How does a small protein hold on to a surface that is part grease and part positive charge? Our site, on a YfiR family protein, mixes helices bearing alanines, leucines and aromatic rings with lysines, arginines and a stretch of strand. A binder has to cover the nonpolar parts while finding partners for any polar groups it takes away from water. All the structures and outcomes here are computed predictions, untested by experiment.

The target: MTPETARAKYVAAFGSYVEWPANAFADATAPFVIGVMDDEPMLRLLESGFKTGRLQGRPVEVKRIDNILQAAHVHLLYTPEGNTAPLRPLGALPILTIGPGIGFLDRGGIIGLLLRDEQLRFELNTKAAERSGLKVSAKLQQLALRNYEEGH

The starting design, a 93-residue minibinder: MKFKLIKEENLIDADENPWPLMYMFILEAEDGELYSLIMFEEEDEDGEIKYYNGSSTKVKEIDGEYVAKEPAKVVDVDGMTREEIKEKYIIDN

A model of the two together, with the target as the first chain:
């Protein structure tokens, strides 16, 4: 499995282990929307993986996001290494934010991806998830290397 | 290789979410402590099922769910079959 494929699979799996509030969706047929910033390989992998797949009982729509403010309607937002877009404008919206490492979490991100022992792993900020109205499953916590602790 | 296999299951129903697939073991150490081992499952070009990204942590059973007691650790399962993983980490019985 390539590192790029493993990263895409983690991003997809996060969609299965978090619960969104009902008001995050317009109706029972509304798609689960994944936004991808600045990463064409990730965009293509997710589009291919969800060609016939579902998340949260819904069809999946994968969209390129060019500006963080365009993400107001997505349910899951992936940002790649090197992207420094501020996350605070999204703070209370029910958006699962995923990005690179501890710096992303310091900026208010929910899931920080990192390489550990040549394998992709992640850290989880459960308090940030709760502020966004997202419920994190016990299974997601079992996968996390640790919970990120805010505020020394 | 010190663990007794307590339970194993697919974590994602392939009929509803065919991608990505995940598999879990619940393991018991000699001291009675319970651990989860969670992995991605993938079919290779020859149709053989292989596992990747093993993640294990101590767990406690609460209301039919297994809840993490500490941060997860990496477990080497990459490119192994379920049989190979059981041979490496699990005691028969």
């Amino acid at each position: 499995m390539t590192p790029e494929t493993a990263r895409a699979k983690y991003v997809a799996a996060f969609g299965s282990y978090v619960e969104w509030p009902a008001n995050a969706f317009a109706d029972a047929t509304a798609p689960f929307v994944i936004g991808v910033m600045d990463d064409e390989p990730m965009l293509r992998l997710l589009e291919s993986g969800f060609k016939t797949g579902r998340l949260q009982g819904r069809p999946v729509e994968v969209k390129r996001i060019d500006n963080i403010l365009q993400a107001a309607h997505v349910h899951l937002l992936y940002t790649p290494e090197g992207n420094t877009a501020p996350l605070r404008p999204l703070g209370a919206l029910p958006i699962l934010t995923i990005g690179p490492g501890i710096g992303f979490l310091d900026r208010g991100g929910i899931i920080g991806l990192l390489l550990r022992d040549e394998q992709l792993r992640f850290e989880l900020n459960t308090k940030a998830a709760e502020r966004s109205g997202l419920k994190v499953s016990a299974k997601l916590q079992q996968l996390a290397l640790r919970n990120y602790e805010e505020g020394h | 290789m010190k663990f007794k296999l307590i339970k194993e299951e697919n974590l994602i129903d392939a009929d509803e979410n065919p991608w990505p697939l995940m598999y879990m073991f619940i393991l018991e150490a000699e001291d009675g402590e319970l651990y989860s081992l969670i992995m991605f499952e993938e079919e290779d070009e020859d149709g053989e099922i292989k596992y990747y990204n093993g993640s294990s942590t101590k767990v406690k059973e609460i209301d039919g769910e297994y809840v993490a007691k500490e941060p997860a650790k990496v477990v080497d399962v990459d490119g192994m079959t379920r049989e190979e993983i059981k041979e490496k980490y699990i005691i028969d019985n």

Each step mutates the binder and is compared with the running best, initially this starting design.

We begin with F40Y. The binder's Phe40, on its third strand, lies against the target's Lys9 and Tyr10. Would the variant bind better or worse than the running best?

Prediction: Worse, and no reliable bound arrangement emerges. Tyrosine adds only a hydroxyl, so perhaps this spot lacks the room or the partner that a polar group needs.

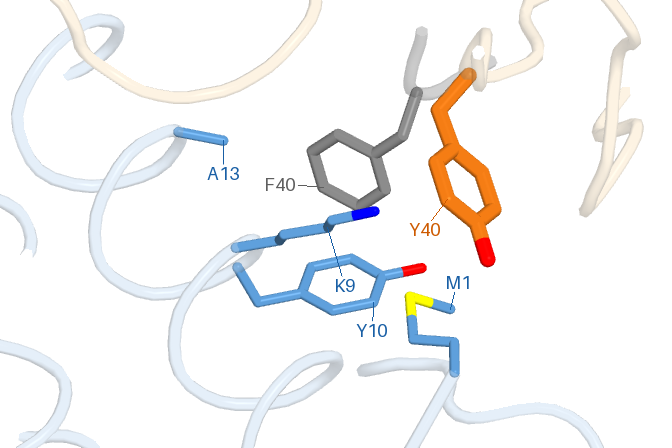
F40Y, with the old side chain in gray, the new one in orange, and target Met1, Lys9, Tyr10 and Ala13 in blue. Throughout, dashed lines are the polar contacts of just the one model drawn; only those that persist from model to model count as bonds in the text.

Next comes A72M, at a binder loop alanine whose backbone hydrogen-bonds to the backbone of target Ala144. In which direction does affinity move?

Prediction: Downward. The binder's placement becomes uncertain. A backbone bond requires a close approach, which a long side chain may obstruct.

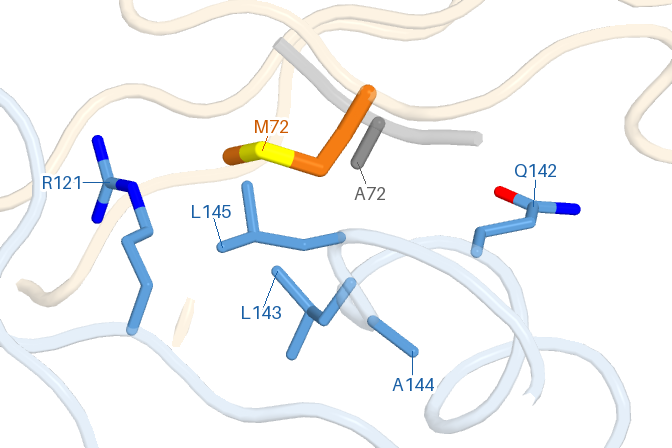
A72M beside target Arg121, Gln142, Leu143, Ala144 and Leu145.

Consider S36T+F40Y. Binder Ser36 hydrogen-bonds to target Gln142, while binder Phe40 touches target Lys9 and Tyr10. Is it true that this pair would leave binding unaffected?

Prediction: No, binding would drop sharply, with no dependable complex to inspect. The loss exceeds that of F40Y alone, suggesting that threonine's extra methyl adds a cost in this combination.

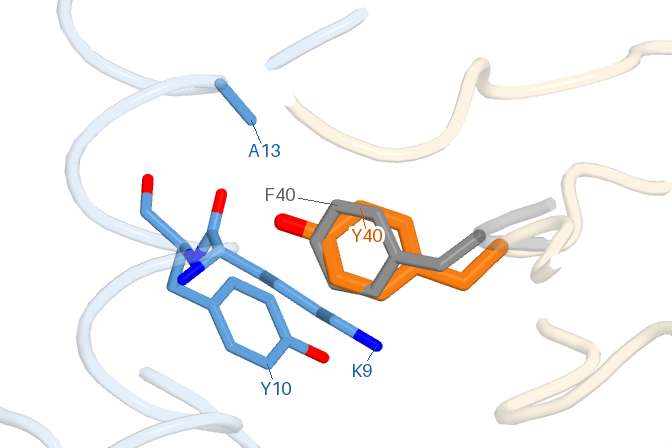
The F40Y mutation of this pair, near target Lys9, Tyr10 and Ala13.

P20I replaces a binder loop proline that rests on the target's helical Lys9, Ala12 and Ala13. Would the P20I variant bind the target better or worse than the running best?

Prediction: Neither; about the same, so we keep the starting design. Isoleucine still covers the alanines. Binder Trp19 gains a backbone hydrogen bond to target Lys9, while binder Asp78 loses its bond to target Gln119, and these changes may cancel.

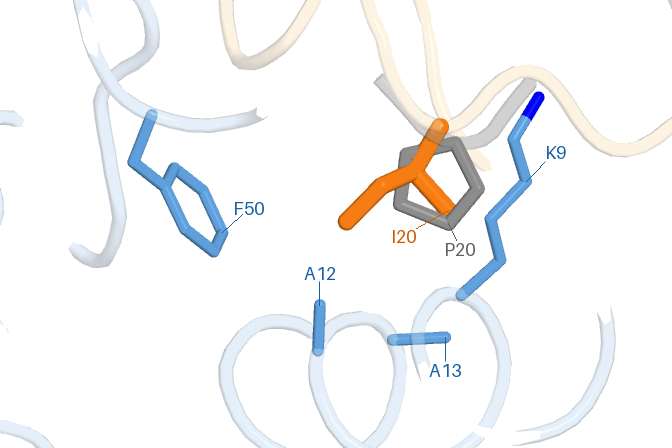
P20I with target Lys9, Ala12, Ala13 and Phe50.

Now take E42V+N53F. Binder Glu42 forms a salt bridge with target Lys9, and binder Asn53, on the fourth strand, only grazes target Tyr10, Gln119, Leu120 and Arg121. Which way does affinity go?

Prediction: Downward, and the new contacts cannot be trusted. Valine has no charge to offer a lysine, which is a plausible cause, although the bulky phenylalanine could also contribute.

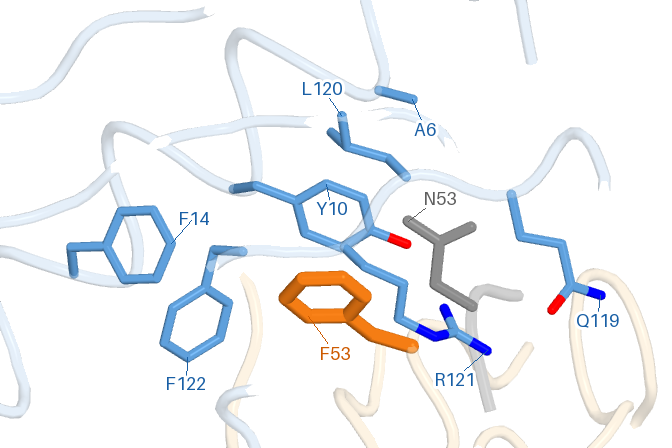
N53F among target residues including Tyr10, Gln119, Leu120 and Arg121.

In T57N+P71E, the binder's fourth-strand Thr57 starts against target Gln142, and its fifth-strand Pro71 against target Arg146. Would binding be unaffected?

Prediction: No, binding would rise greatly, and this becomes the running best. The binder shifts on the target. Its Asn57 hydrogen-bonds to target Arg121, and its Glu71 lies against target Arg116, Arg121 and Leu145, forming a salt bridge with Arg116. Binder Glu9 also pairs with target Lys139, and several nonpolar contacts are exchanged. An acid and an amide plausibly suit these arginines, but this step cannot divide the credit.

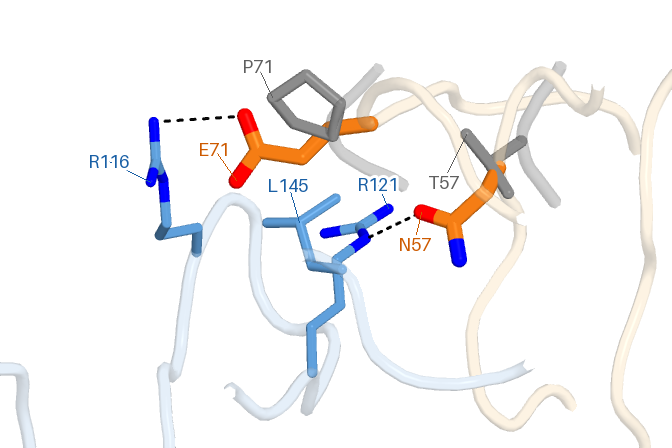
T57N+P71E near target Arg116, Arg121 and Leu145, with the old binder laid onto the new pose.

With both mutations carried forward, we try W19Y. The binder's loop residue Trp19 nestles against target Lys9, Ala12, Leu46, Gly49 and Phe50. Would tyrosine bind better or worse there?

Prediction: Far worse, with no convincing placement of the binder. Tryptophan's broad double ring probably spans this largely nonpolar patch between helices in a way that a smaller side chain cannot.

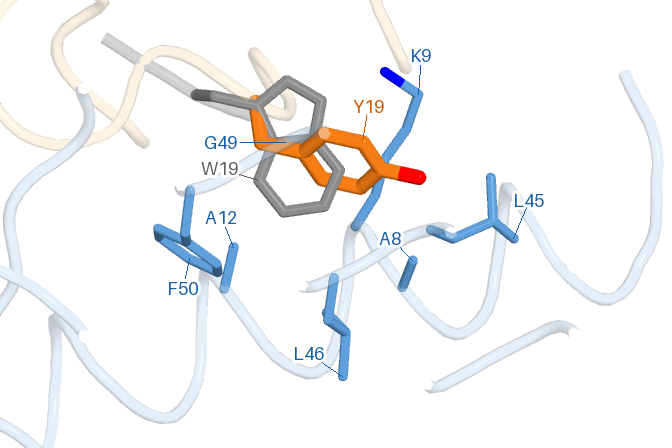
W19Y amid target residues including Lys9, Ala12, Leu46, Gly49 and Phe50.

I12N+S56H changes the binder's loop residue Ile12, which touches target Ala13, and its strand residue Ser56, which makes backbone hydrogen bonds with target Gln119 and Arg121. Where does affinity move?

Prediction: Steeply downward. The bound geometry is too uncertain to show why. Asparagine may spoil a nonpolar contact, histidine may crowd the target's strand, or both.

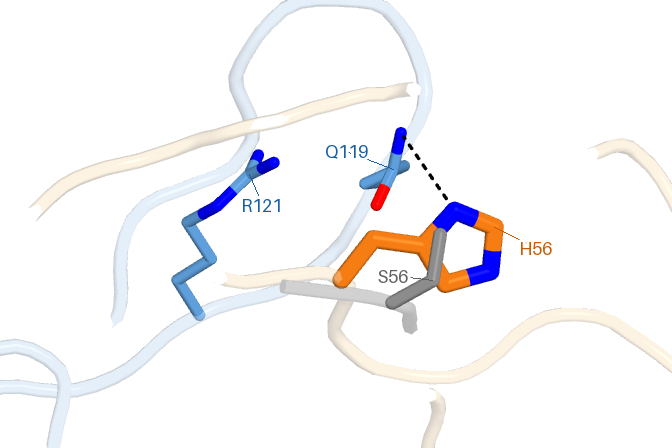
S56H beside target Gln119 and Arg121.

Now consider W19L+S55F. Binder Trp19 covers the patch between the target's helices, and binder Ser55 hydrogen-bonds to target Tyr10 and the backbone of target Leu120. Is it true that binding would stay as it is?

Prediction: No, it would drop a long way. Binder Leu19 reaches target Ala12, Gly49 and Phe50 but misses Lys9 and Leu46. Binder Phe55 leans on target Arg121 without serine's hydrogen bonds, and the salt bridge from binder Glu42 disappears. Reduced coverage and lost polar bonds could both be responsible.

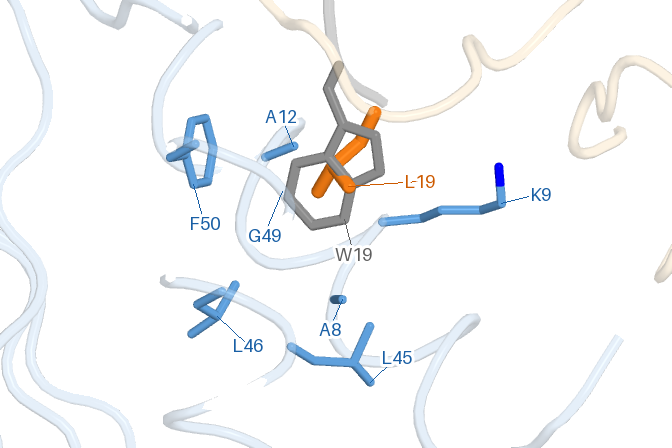
W19L with target residues including Lys9, Ala12, Leu46, Gly49 and Phe50.

S56D+E71Q+A72S alters the region facing the target's arginines. Binder Ser56 and Ala72 make backbone hydrogen bonds with target Arg121, Ser56 also with target Gln119, and binder Glu71 pairs with target Arg116. Would the variant bind better or worse?

Prediction: Far worse. Binder Asp56 keeps the backbone bonds and Ser72 switches to target Gln119, while binder Gln71 scarcely reaches the arginines. Glutamine resembles glutamate without the charge, so the lost salt bridge is a likely cause, though it is not isolated here.

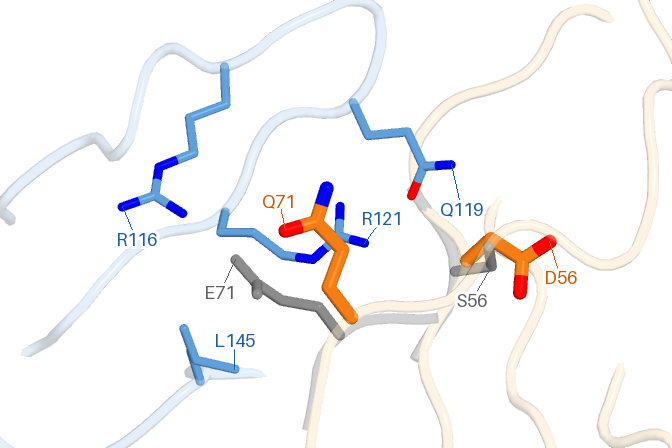
E71Q and S56D near target Arg116, Gln119, Arg121 and Leu145.

In G54A+E71P, the binder's fourth-strand Gly54 starts in faint contact with target Tyr10 and Gln119, and its Glu71 engages target Arg116, Arg121 and Leu145. In which direction does affinity move?

Prediction: Sharply downward. Binder Pro71 still touches target Arg116 and Leu145 but cannot form a salt bridge, and binder Ala54 makes little contact. As in the previous step, the loss accompanies removal of the acid, which suggests that its charge matters.

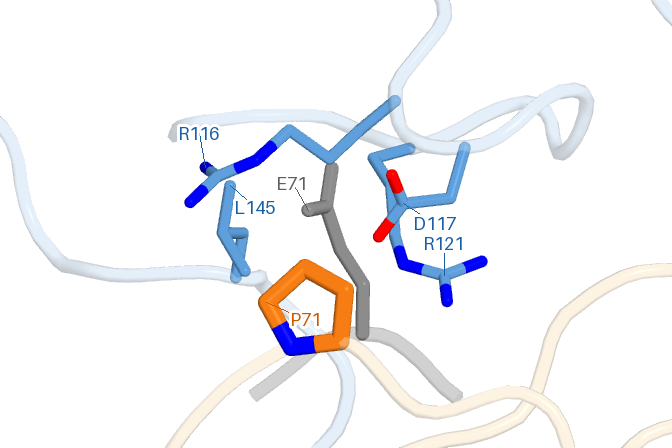
E71P beside target Arg116, Asp117, Arg121 and Leu145.

M22I replaces a methionine on the binder's second strand that sits against target Tyr10. Would this leave binding unaffected?

Prediction: Yes, essentially unaffected, and the running best keeps methionine. Isoleucine merely brushes target Lys9 and Ala13, and binder Ser55 loses its backbone bond to target Tyr10. Apparently neither that bond nor the methionine contact is essential.

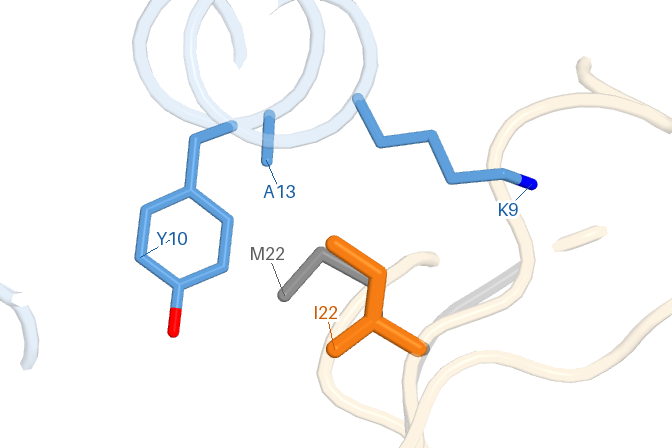
M22I with target Lys9, Tyr10 and Ala13.

Take S55V+E65T. Binder Ser55 hydrogen-bonds to target Tyr10 and Leu120, while binder Glu65, on the fifth strand, touches target Gln142. Would this variant bind better or worse than the running best?

Prediction: Far worse, and no well-defined complex results. Valine, like phenylalanine earlier, is bulkier than serine and lacks its hydroxyl. That hints at a need for a small polar residue, although each replacement comes with another mutation.

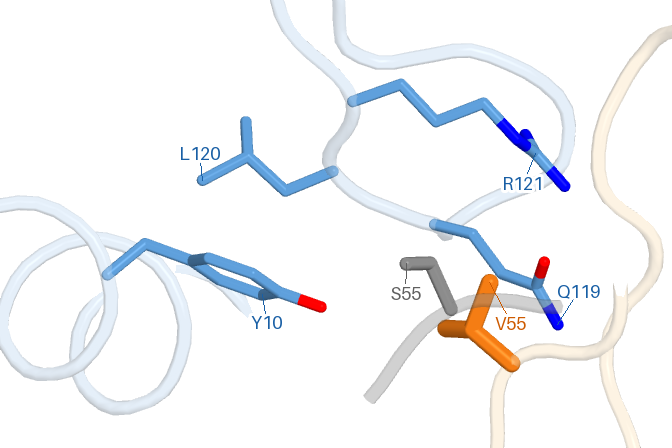
S55V near target Tyr10, Gln119, Leu120 and Arg121, with the variant laid onto the earlier design's pose.

E16V+A72L changes two binder loop residues: Glu16, which skims target Arg54, and Ala72, with its backbone bond to target Arg121. Which way does affinity go?

Prediction: Downward. Binder Val16 remains at the fringe, the backbone bond of binder Leu72 goes to target Gln119, and binder Lys7 comes close to target Lys139. A larger residue at binder position 72 may disturb the fit, and the neighboring positive charges may repel.

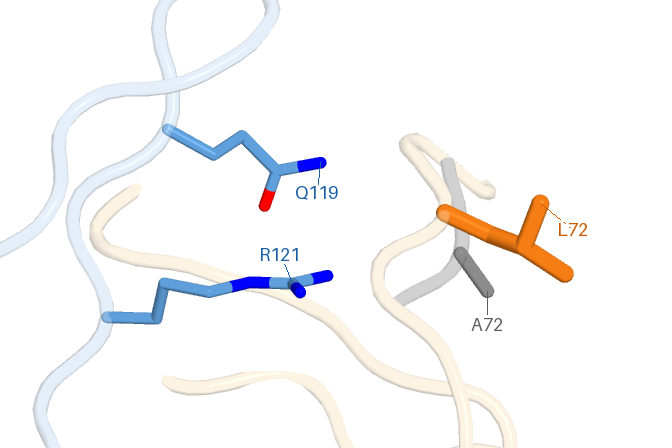
A72L beside target Gln119 and Arg121.

In P20E+E42D+A72E, binder Pro20 starts on target Lys9 and Ala12. Binder Glu42 touches target Met1 and pairs with target Lys9, and binder Ala72 bonds to target Arg121. Is it true that binding would be unchanged?

Prediction: No, it would fall steeply, leaving the binding geometry unresolved. Adding acids to a positively charged site is apparently not enough. Aspartate may be too short for the lysine, and the new glutamates may be crowded or buried without partners.

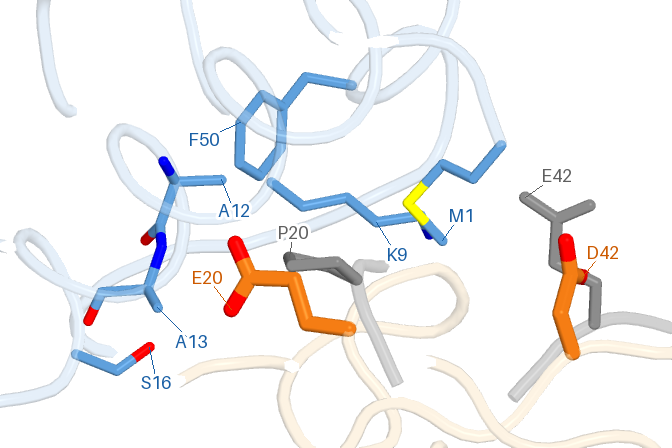
P20E and E42D among target residues including Met1, Lys9, Ala12 and Phe50.

What about G54A alone? Binder Gly54 hardly meets target Tyr10 and Gln119. With a methyl group added here, would the variant bind the target better or worse than the running best?

Prediction: Better, and G54A joins the running best. Binder Ala54 settles against target Tyr10 and forms a backbone-to-backbone hydrogen bond with target Leu120, although binder Ser55 loses its backbone bond to that tyrosine. The methyl probably fills a small gap and steadies the strand. This also points to E71P as the source of the loss in G54A+E71P.

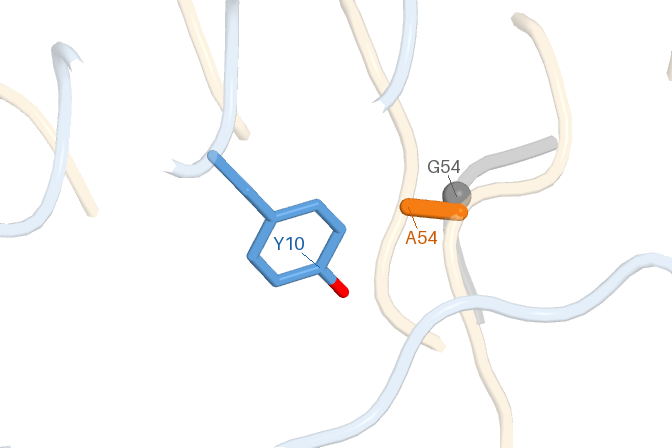
G54A next to target Tyr10.

Now try P20I+N53P+V67Y. Binder Pro20 rests on target Lys9, Ala12 and Ala13, binder Asn53 has no consistent target partner, and binder Val67, on the fifth strand, touches target Gln142. In which direction does affinity move?

Prediction: Upward, and all three mutations are kept. Binder Ile20 meets target Phe50, binder Pro53 makes no lasting contact, and binder Tyr67 stays on target Gln142. In the binder's loop, Asn17 now touches target Phe50 and Gly53, and Glu16 bonds to the backbone of target Gln56. Some contacts go, including that of binder Trp19 with target Ala12. A reseated loop may explain the gain, but P20I alone is neutral in the starting design, and no single mutation can claim it.

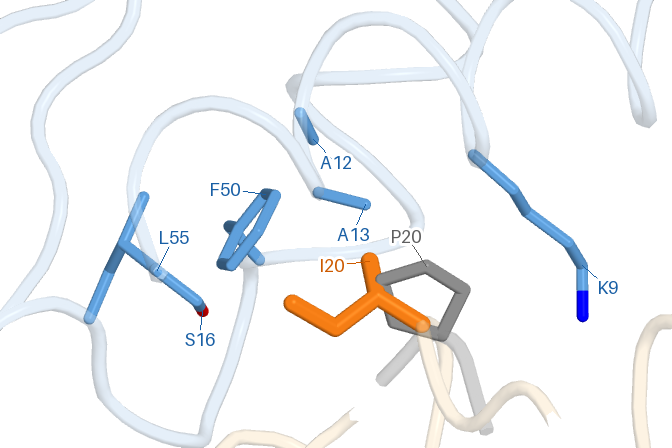
P20I with target residues including Lys9, Ala12, Phe50 and Leu55.

The overall best design therefore carries P20I+N53P+G54A+T57N+V67Y+P71E. It is predicted to bind far better than the start, with a confidently modelled interface.

Its sequence: MKFKLIKEENLIDADENPWILMYMFILEAEDGELYSLIMFEEEDEDGEIKYYPASSNKVKEIDGEYYAKEEAKVVDVDGMTREEIKEKYIIDN

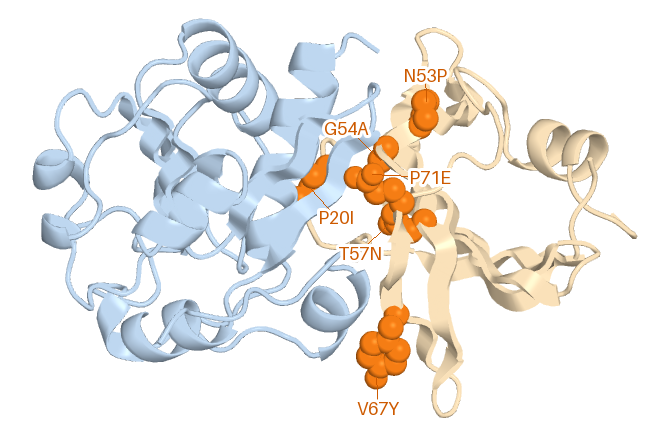
The whole final complex, with the target in pale blue, the binder in pale orange, and side chains that differ from the start as orange spheres.

So what does this target want from a binder? Over its helices, the predictions favor nonpolar cover: a broad tryptophan at binder position 19 against target Leu46, Gly49 and Phe50, and phenylalanine at binder position 40 against target Lys9 and Tyr10. Binder position 20 accepts proline or isoleucine, and position 22 methionine or isoleucine.

Along the target's strand from Gln119 to Arg121, they favor small residues that allow backbone hydrogen bonds: alanine at binder positions 54 and 72 and, on evidence from combined mutations, serine at 55 and 56. They also favor well-placed partners for positive charges. Binder Glu71 pairs with target Arg116 and Arg121, supported by binder Asn57, while binder Glu42 and Glu9 meet target Lys9 and Lys139 respectively.

And what should a binder avoid? The predictions argue against shrinking its Trp19, adding a hydroxyl to its Phe40 or enlarging its Ala72, and, less directly, against replacing the serines at 55 and 56, neutralizing its Glu71 or Glu42, or adding acids on the strength of the site's charge alone.